The chemical problem at this site is how to cover exposed hydrophobic side chains that lie among charged ones. The target, an ASCH domain-containing protein from Actinomycetota, presents tryptophan, leucine and isoleucine beside acidic and basic residues, so a binder has to bury the former without stranding the latter away from water. The binder here is a nanobody. All structures and binding outcomes below are computed predictions, and none has been measured in an experiment.

Target sequence: MLELGLPGSHRARLNALVMAQQKTATAGLWDEYLEEGELVEEVGEHLYLVNDLGEPIGEIEVTRVDIRKFKDVDLEFALAEGESFEDIEHWRKEHRAFWSANAEPEMQSAGHEGWRITNESLVVCVWFRLVKRNS

Starting nanobody: EVQLVESGGGLVQPGGSLRLSCTASGMITDDNVMGWYRQAPGNQRELAATITTAGFTFYADSVKGRFTISRDKNTVYLQMNSLKPEDTAVYYCHLLLLLDDGESDLYWGQGTQVTVSS

This is the structural model for those sequences.
């Protein structure tokens, strides 16, 4: 299953972008994969896109996976995220703010005192295409 | 060509200890993450521990306090103490290489069996 963003209006907006085929990539933190015990997605893997109730609204297929340092995420990926990032610095500013507010508290509560997003943080860049809509 | 060679698995009684090792050979960049994942029968592969070349470590909650990861250059070790039957699994060496061009490569070892049985 694929859960985008924060529950509520944020997830609904990101889901709508995927359903419109405007969003074709998503970013995760390598350290969150480790904390949650999850493997990185593989090319060809199918995932259900879900709403806040866990209900599938569509299906995506993973088309490419890159793991890069935060400072090395490029404009191609930022554009594929479909959220109208103007340039890579806009992407970095928004993601630094997002992960500082959300990932840092979660990592610290999981016992990783002092954990913070940095330029050296590893980002899992997952590219995908929509293959099915559940109407 | 990058290769991972694991050793140190085996059969041990509950409460016992084992030490796993894995050596990465080939063109290994200085910027990498090595670690151990494990897979019990019928389960998904899961993280046990990771370590960077700078010595930064991460442990799954299920092994914290009992397992210790360490490394010497391109050899990673997993010291497993106070072993429980639940630790029975195939343990896979894992390497994430960060390349100079900003790309990365992932490698897996063939796995080494650890069996904890009374």
């Amino acid at each position: 299953m694929l859960e985008l963003g924060l529950p509520g209006s944020h997830r609904a907006r990101l889901n709508a972008l995927v359903m419109a085929q405007q969003k074709t990539a998503t970013a995760g933190l390598w350290d969150e994969y480790l904390e949650e015990g999850e493997l990185v997605e593989e090319v060809g893997e199918h995932l259900y896109l879900v709403n806040d109730l866990g209900e599938p609204i569509g299906e995506i297929e993973v088309t490419r996976v890159d793991i890069r340092k935060f400072k090395d995420v490029d404009l191609e990926f930022a554009l594929a995220e479909g959220e109208s990032f103007e340039d890579i610095e806009h992407w970095r500013k928004e993601h630094r703010a997002f992960w500082s507010a959300n990932a840092e508290p979660e990592m610290q509560s999981a016992g990783h005192e002092g954990w913070r997003i940095t330029n050296e943080s590893l980002v899992v860049c997952v590219w995908f295409r929509l293959v099915k809509r559940n109407s | 060509e990058v290769q991972l060679v694991e050793s140190g698995g085996g059969l041990v009684q509950p409460g016992g200890s084992l030490r796993l090792s894995c050596t990465a050979s080939g063109m290994i960049t200085d910027d990498n993450v090595m670690g151990w994942y494990r897979q019990a029968p019928g389960n998904q592969r899961e993280l046990a521990a990771t370590i960077t070349t700078a010595g930064f470590t991460f442990y799954a909650d299920s092994v914290k306090g009992r397992f210790t990861i360490s490394r010497d250059k391109n050899t990673v070790y997993l010291q497993m103490n106070s072993l429980k039957p639940e630790d029975t699994a195939v343990y896979y060496c894992h390497l994430l290489l960060l390349l100079d061009d900003g790309e990365s490569d992932l490698y897996w070892g063939q796995g080494t069996q650890v069996t904890v049985s009374s």

Numbering runs sequentially along each chain and follows no antibody scheme. In the starting model, the nanobody's CDR3 sets His94, Leu96 and Leu106 against the patch formed by target Trp30 and Ile67, while Phe58 in CDR2 meets target Leu34, Glu35 and His112. Each step edits the parent, meaning the best design so far.

Step 1 is Ser104→Ile, and computed binding goes down sharply. In the parent, this CDR3 serine lies against target Ile67 and hydrogen bonds to its backbone. With isoleucine, the nanobody has no reliable placement on the target. Isoleucine lacks the hydroxyl and adds branched bulk, so the lost bond, crowding or both could be responsible.

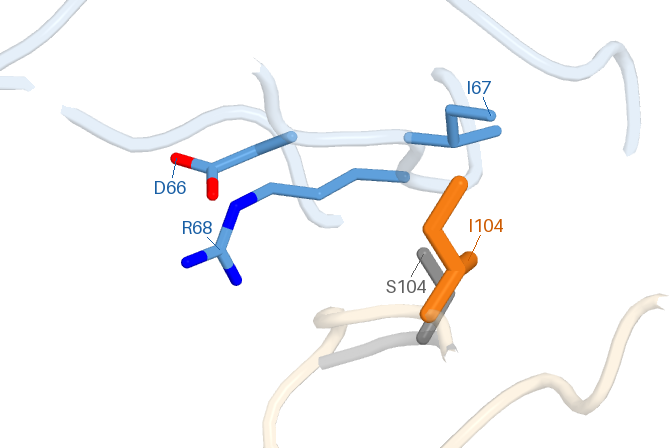
Ser104→Ile laid onto the parent's pose, with the old side chain in gray, the new one in orange and target Asp66, Ile67 and Arg68 in blue. Here and below, any dashes link polar atoms that lie close in one sampled model; the text goes by what most predictions agree on, which may be fewer bonds.

Step 2, Asp31→Glu/Asp101→Asn, is predicted to bind better. In CDR1, the longer Glu31 keeps the salt bridge to target Lys69, although it also comes near the like charge of target Glu120. Binder residue 101 only grazes target Arg68 in either form. Nearby, binder Glu103 loses both its salt bridge to that arginine and an unfavorable approach to target Asp66. These mixed changes do not show which edit helps. Both go into the new parent.

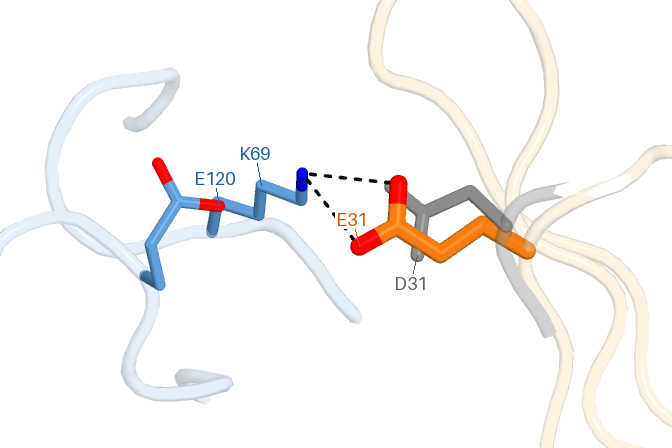
Asp31→Glu beside target Lys69 and Glu120.

Step 3 makes Glu31→Asp/Asn32→Pro/Phe56→Tyr and leaves predicted binding about the same. Binder residue 31 loses its bridge to target Lys69, and residue 32 has no consistent contact before or after. Tyr56, unlike the phenylalanine it replaces, rests against target His112 and Trp115 and hydrogen bonds to the backbone of Gly114 and Trp115. Binder Val33, Thr50 and Leu98 also gain packing. Gains and losses may be cancelling, and the parent stays as it is.

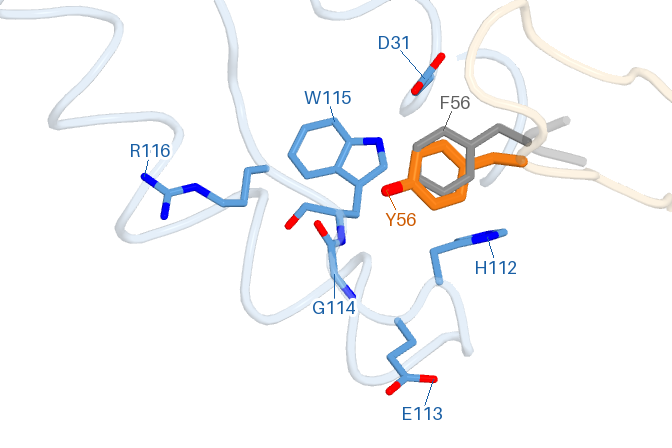
Phe56→Tyr near target His112, Gly114 and Trp115, with the parent laid onto the new pose.

With Phe58→Pro/Leu98→Tyr/Ser104→Thr, step 4 comes out far behind in the prediction. The three original residues touch target Leu34 and His112, Leu122, and Ile67 respectively, and the variant cannot be placed with confidence. Proline removes an aromatic ring and may distort its strand, tyrosine needs more room than leucine, and threonine keeps the hydroxyl but adds a methyl. Any of these could matter, and none is kept.

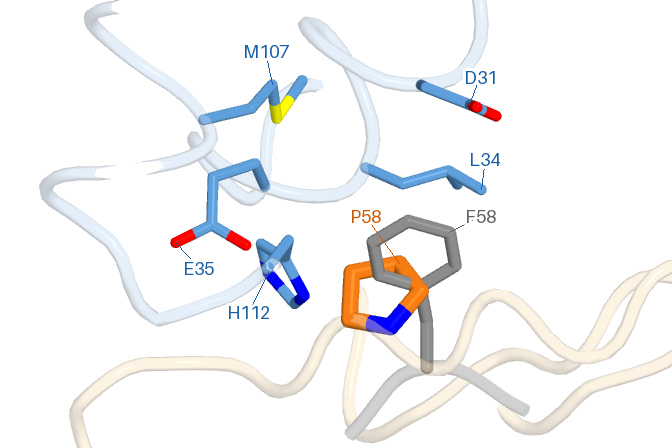
Phe58→Pro with target Leu34, Glu35 and His112 among the surrounding residues.

Step 5, Leu98→Phe/Gly102→Lys/Ser104→Trp, is predicted to bind much more weakly. In the parent's CDR3, Leu98 touches target Leu122, the backbone of Gly102 hydrogen bonds to target Arg68, and Ser104 bonds to target Ile67. All three positions get larger residues, and no dependable pose results. Plausibly the loop lies too close to the target to take the added volume.

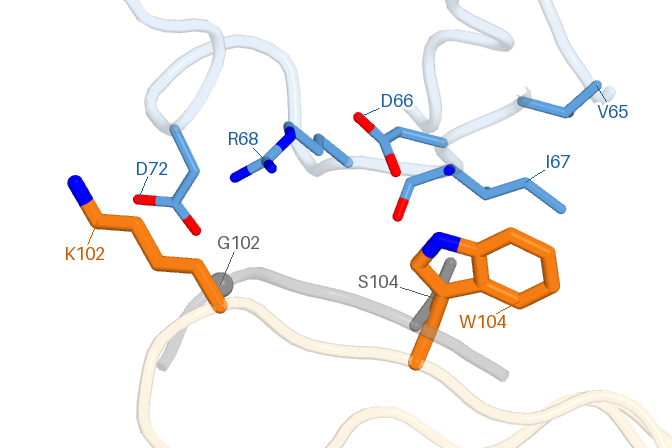
Ser104→Trp and Gly102→Lys near target Asp66, Ile67 and Arg68.

Step 6 is Phe56→Tyr alone, and computed binding goes up. Neither ring holds a steady contact with the target in this comparison, so the contacts do not explain the gain. The backbone hydrogen bonds seen in step 3 suggest what the added hydroxyl can do, but they are not seen here. Tyr56 joins the parent.

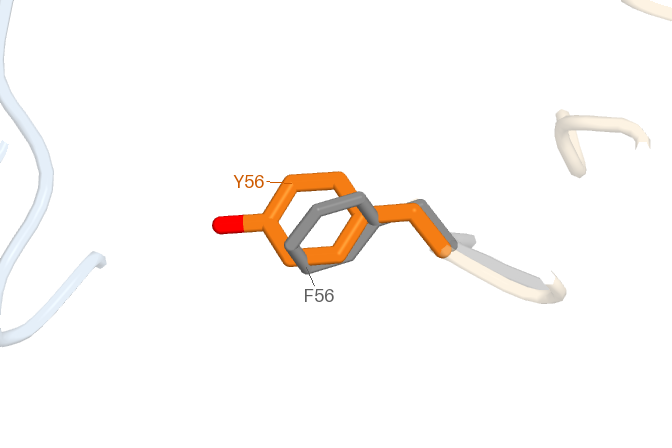
Phe56→Tyr, with no target residue near enough to be drawn.

In step 7, Gly102→Val/Leu106→Asn ranks far lower in the prediction. Binder residue 102 gives up its backbone bond to target Arg68 and merely brushes Asp66. Binder Leu106 lies against target Val40 and Ile67, whereas the asparagine finds no lasting partner. Binder His94 and Trp108 also come away from target Trp30 and Leu39. Valine permits fewer backbone shapes than glycine and may shift the loop, though its effect cannot be separated from the loss of the leucine.

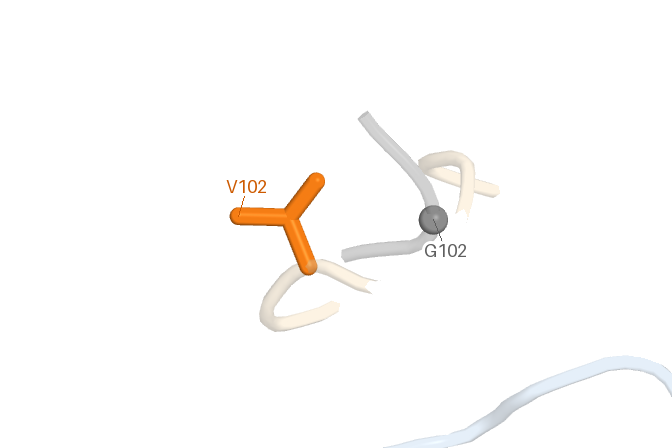
Gly102→Val, with the parent laid onto the new pose and no target residue within drawing distance.

Step 8 is Phe58→Val, which is predicted to bind far worse. The parent's ring spans target Leu34 on a helix and His112 on a loop, while valine reaches only Leu34. Since this is a single edit, it suggests that hydrophobicity alone is not enough here, and that the side chain needs the reach to cover both surfaces.

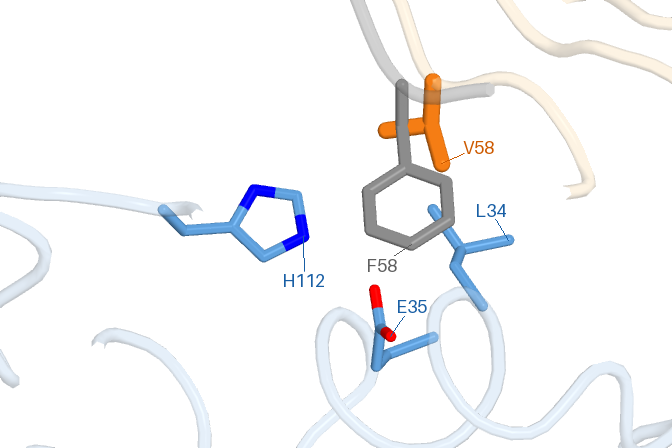
Phe58→Val facing target Leu34, Glu35 and His112.

Computed binding drops steeply in step 9, His94→Val/Ser104→Met. The parent's His94 sits against target Trp30, a contact that the shorter valine may not reach. Methionine cannot donate the hydrogen bond that serine can offer the backbone of target Ile67. With no trustworthy pose for the variant, both explanations remain inferences.

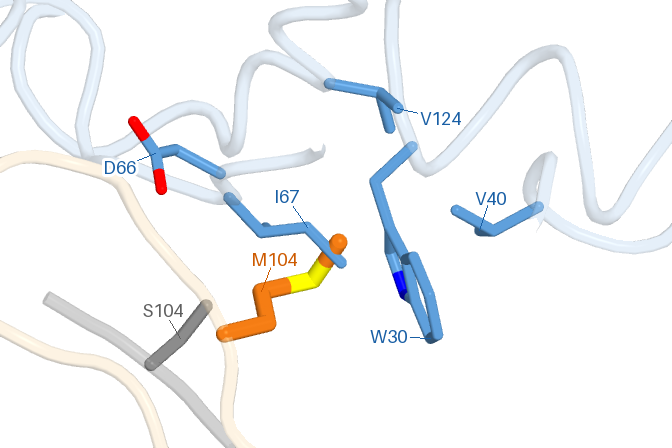
Ser104→Met laid onto the parent's pose, near target Trp30, Val40 and Ile67.

Step 10, Val33→Asn/Asp100→Pro/Leu106→Gln, comes out ahead in the prediction. The edited residues do little directly. Residue 33 still only skims target Trp30 and Leu122, residue 100 has no steady contact, and Gln106 trades leucine's packing for a light touch on target Ile67. Elsewhere, binder Trp108 leaves target Leu39, but binder Tyr56 now settles against target His112 and Trp115 and hydrogen bonds to the latter's backbone. Proline may stiffen CDR3, or the nanobody may sit a little differently, but no single edit can take the credit. All three are carried forward.

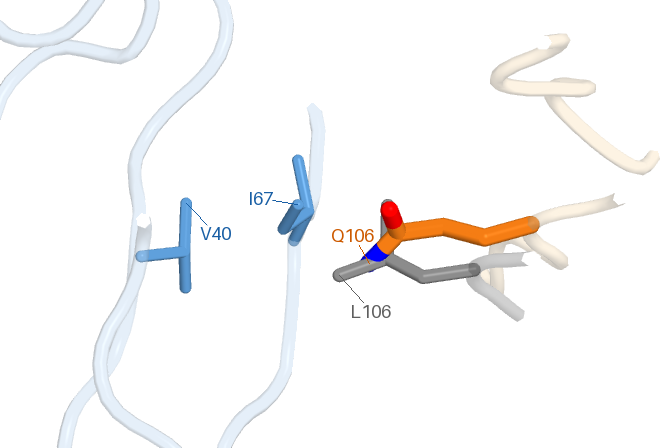
Leu106→Gln beside target Val40 and Ile67.

Step 11 brings Leu96→Gly/Ser104→Arg, and the design is predicted to bind far more weakly. Binder Leu96 covers both target Trp30 and Ile67, and glycine has no side chain to do so. Arginine puts a long, charged group where the small serine meets the target backbone. No convincing complex emerges, which would fit a cavity at one position, crowding at the other, or both.

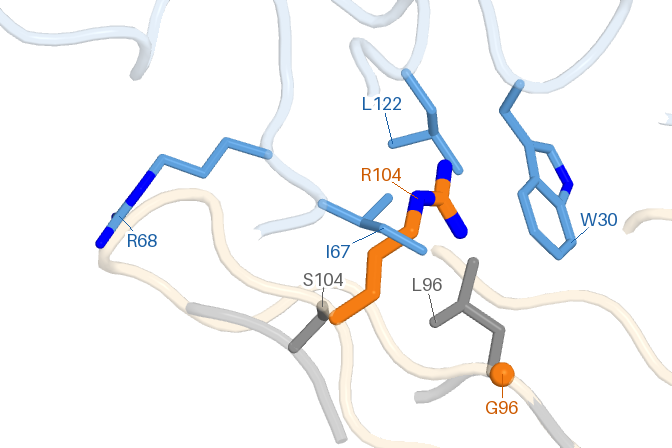
Ser104→Arg and Leu96→Gly laid onto the parent's pose, with target Trp30, Ile67, Arg68 and Leu122.

Tyr56→Val/Phe58→Arg/Gly102→Asp, in step 12, falls far behind in the prediction. In this parent, Phe58 contacts target Asp31, Leu34, Glu35, Met107 and His112, with Tyr56 covering target His112 and Trp115 alongside it. The variant loses both rings and the glycine that bonds to target Arg68, and its placement is uncertain. Arginine could in principle pair with the nearby target acids, but nothing here shows it doing so.

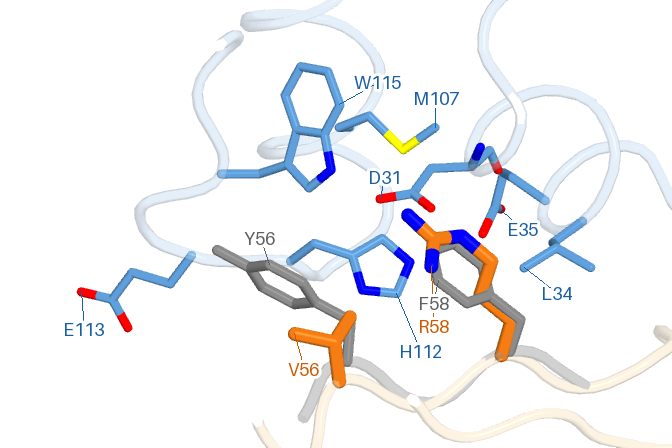
Phe58→Arg and Tyr56→Val laid onto the parent's pose, near target Leu34, Glu35, His112 and Trp115.

Step 13 is Phe58→Leu/Gly102→Arg/Ser104→Tyr, and it ranks much lower. Leucine is hydrophobic but lacks the flat face that phenylalanine presents between target Leu34 and His112. The other edits put large side chains where CDR3 hydrogen bonds to target Ile67 and Arg68. The prediction settles on no reliable pose, so the damage could come from either region.

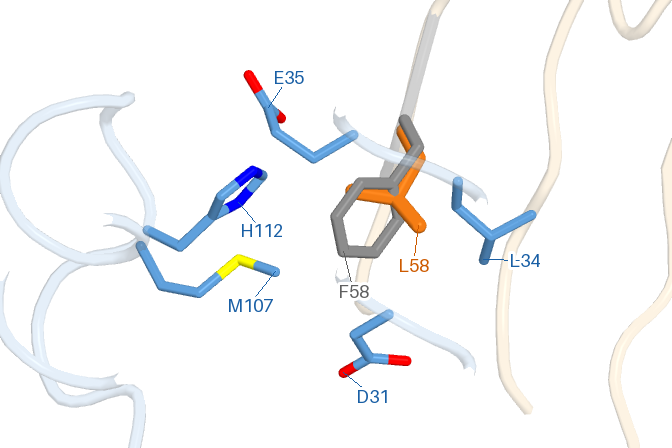
Phe58→Leu laid onto the parent's pose, with target Leu34, Met107 and His112.

In step 14, Glu31→Phe/Thr50→Leu is predicted to bind worse. Binder Phe31 lies against target Lys69 and Leu122, but the salt bridge to the lysine is gone. Binder Leu50 touches target Leu34, just as threonine does. The new packing may not repay the lost charge pair, though the larger residue at 50 could also contribute.

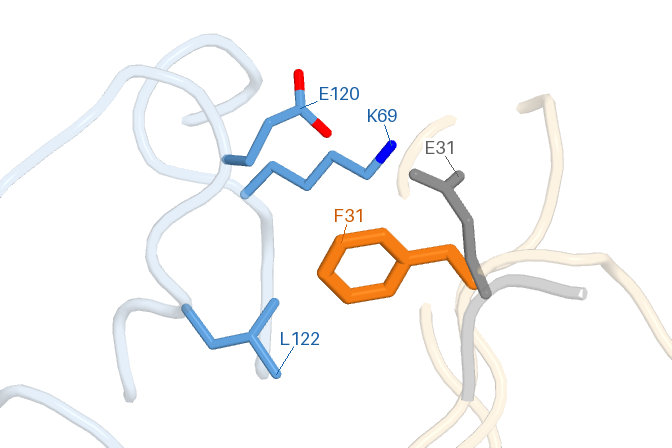
Glu31→Phe near target Lys69, Glu120 and Leu122.

Step 15, Phe58→Tyr, comes out about level with the parent in the prediction. The ring still covers target Asp31, Leu34, Glu35 and His112, and it gains a hydrogen bond to that aspartate while losing contact with Met107. A hydroxyl must shed water to form such a bond, which may be why there is no net benefit. The parent keeps Phe58.

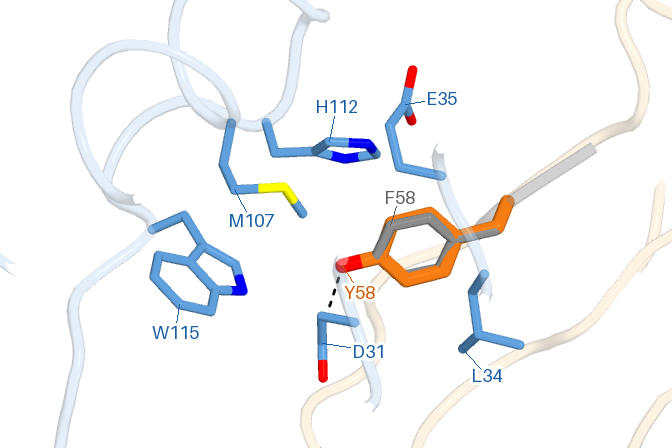
Phe58→Tyr among target Asp31, Leu34, Glu35, Met107 and His112.

Step 16 makes Phe58→Gly/Gly102→Asn/Glu103→Leu, and computed binding goes far down. Glycine removes the entire side chain between target Leu34 and His112, and asparagine replaces the residue whose backbone bonds to target Arg68. Binder Glu103 makes only glancing contact with target Ile67 and Arg68. The variant has no credible pose. Given step 8, the missing ring is a likely cause, although the CDR3 edits may add to it.

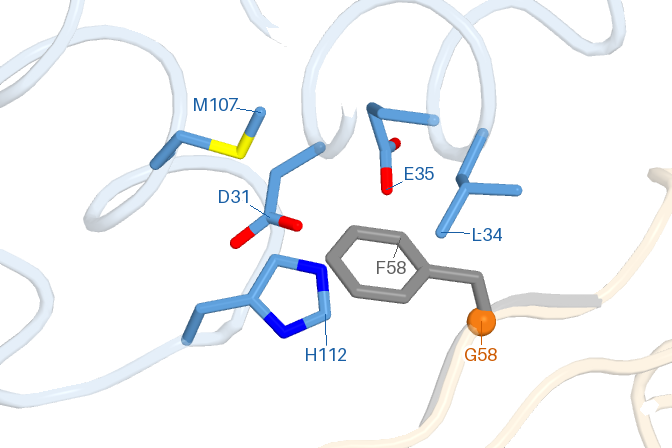
Phe58→Gly laid onto the parent's pose, with target Leu34, Glu35 and His112.

The best design overall is the one from step 10, which is predicted to bind far more tightly than the start and has a confidently modelled interface. It carries Asp31→Glu/Val33→Asn/Phe56→Tyr/Asp100→Pro/Asp101→Asn/Leu106→Gln.

Final nanobody: EVQLVESGGGLVQPGGSLRLSCTASGMITDENNMGWYRQAPGNQRELAATITTAGYTFYADSVKGRFTISRDKNTVYLQMNSLKPEDTAVYYCHLLLLLPNGESDQYWGQGTQVTVSS

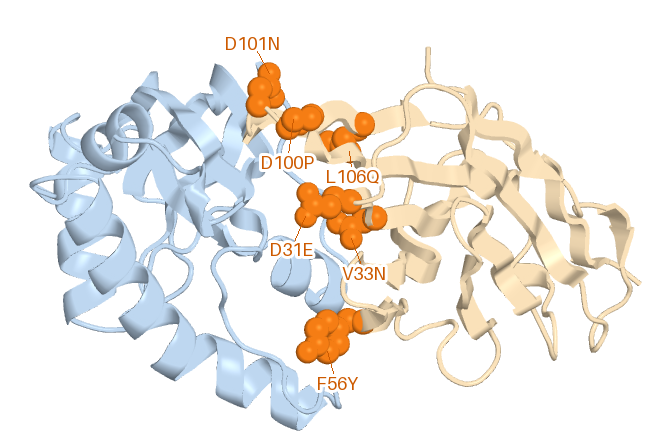
The whole final complex, with the target in pale blue, the nanobody in pale orange and the side chains that differ from the start as orange spheres.

Against this target, the predictions favor a pair of aromatic residues in CDR2. Binder position 58 does best with phenylalanine or tyrosine spanning target Leu34 and His112. At 56, tyrosine is preferred to phenylalanine and can reach the backbone of target Trp115. In CDR1, the favored designs have Glu31 paired with target Lys69. They also keep binder His94, Leu96 and Leu98 over target Trp30, Ile67 and Leu122, with binder Leu47 and Thr50 on target Leu34 and binder Tyr37 on target Leu39.

Where CDR3 runs along target Ile67 and Arg68, the predictions favor the small residues Gly102 and Ser104 and their hydrogen bonds. Every variant replacing either ranks far lower, although only Ser104→Ile is tested alone. Avoid adding bulk there or removing the ring at 58. There appears to be more freedom at binder positions 33, 100, 101 and 106, which make little or no contact in the final model.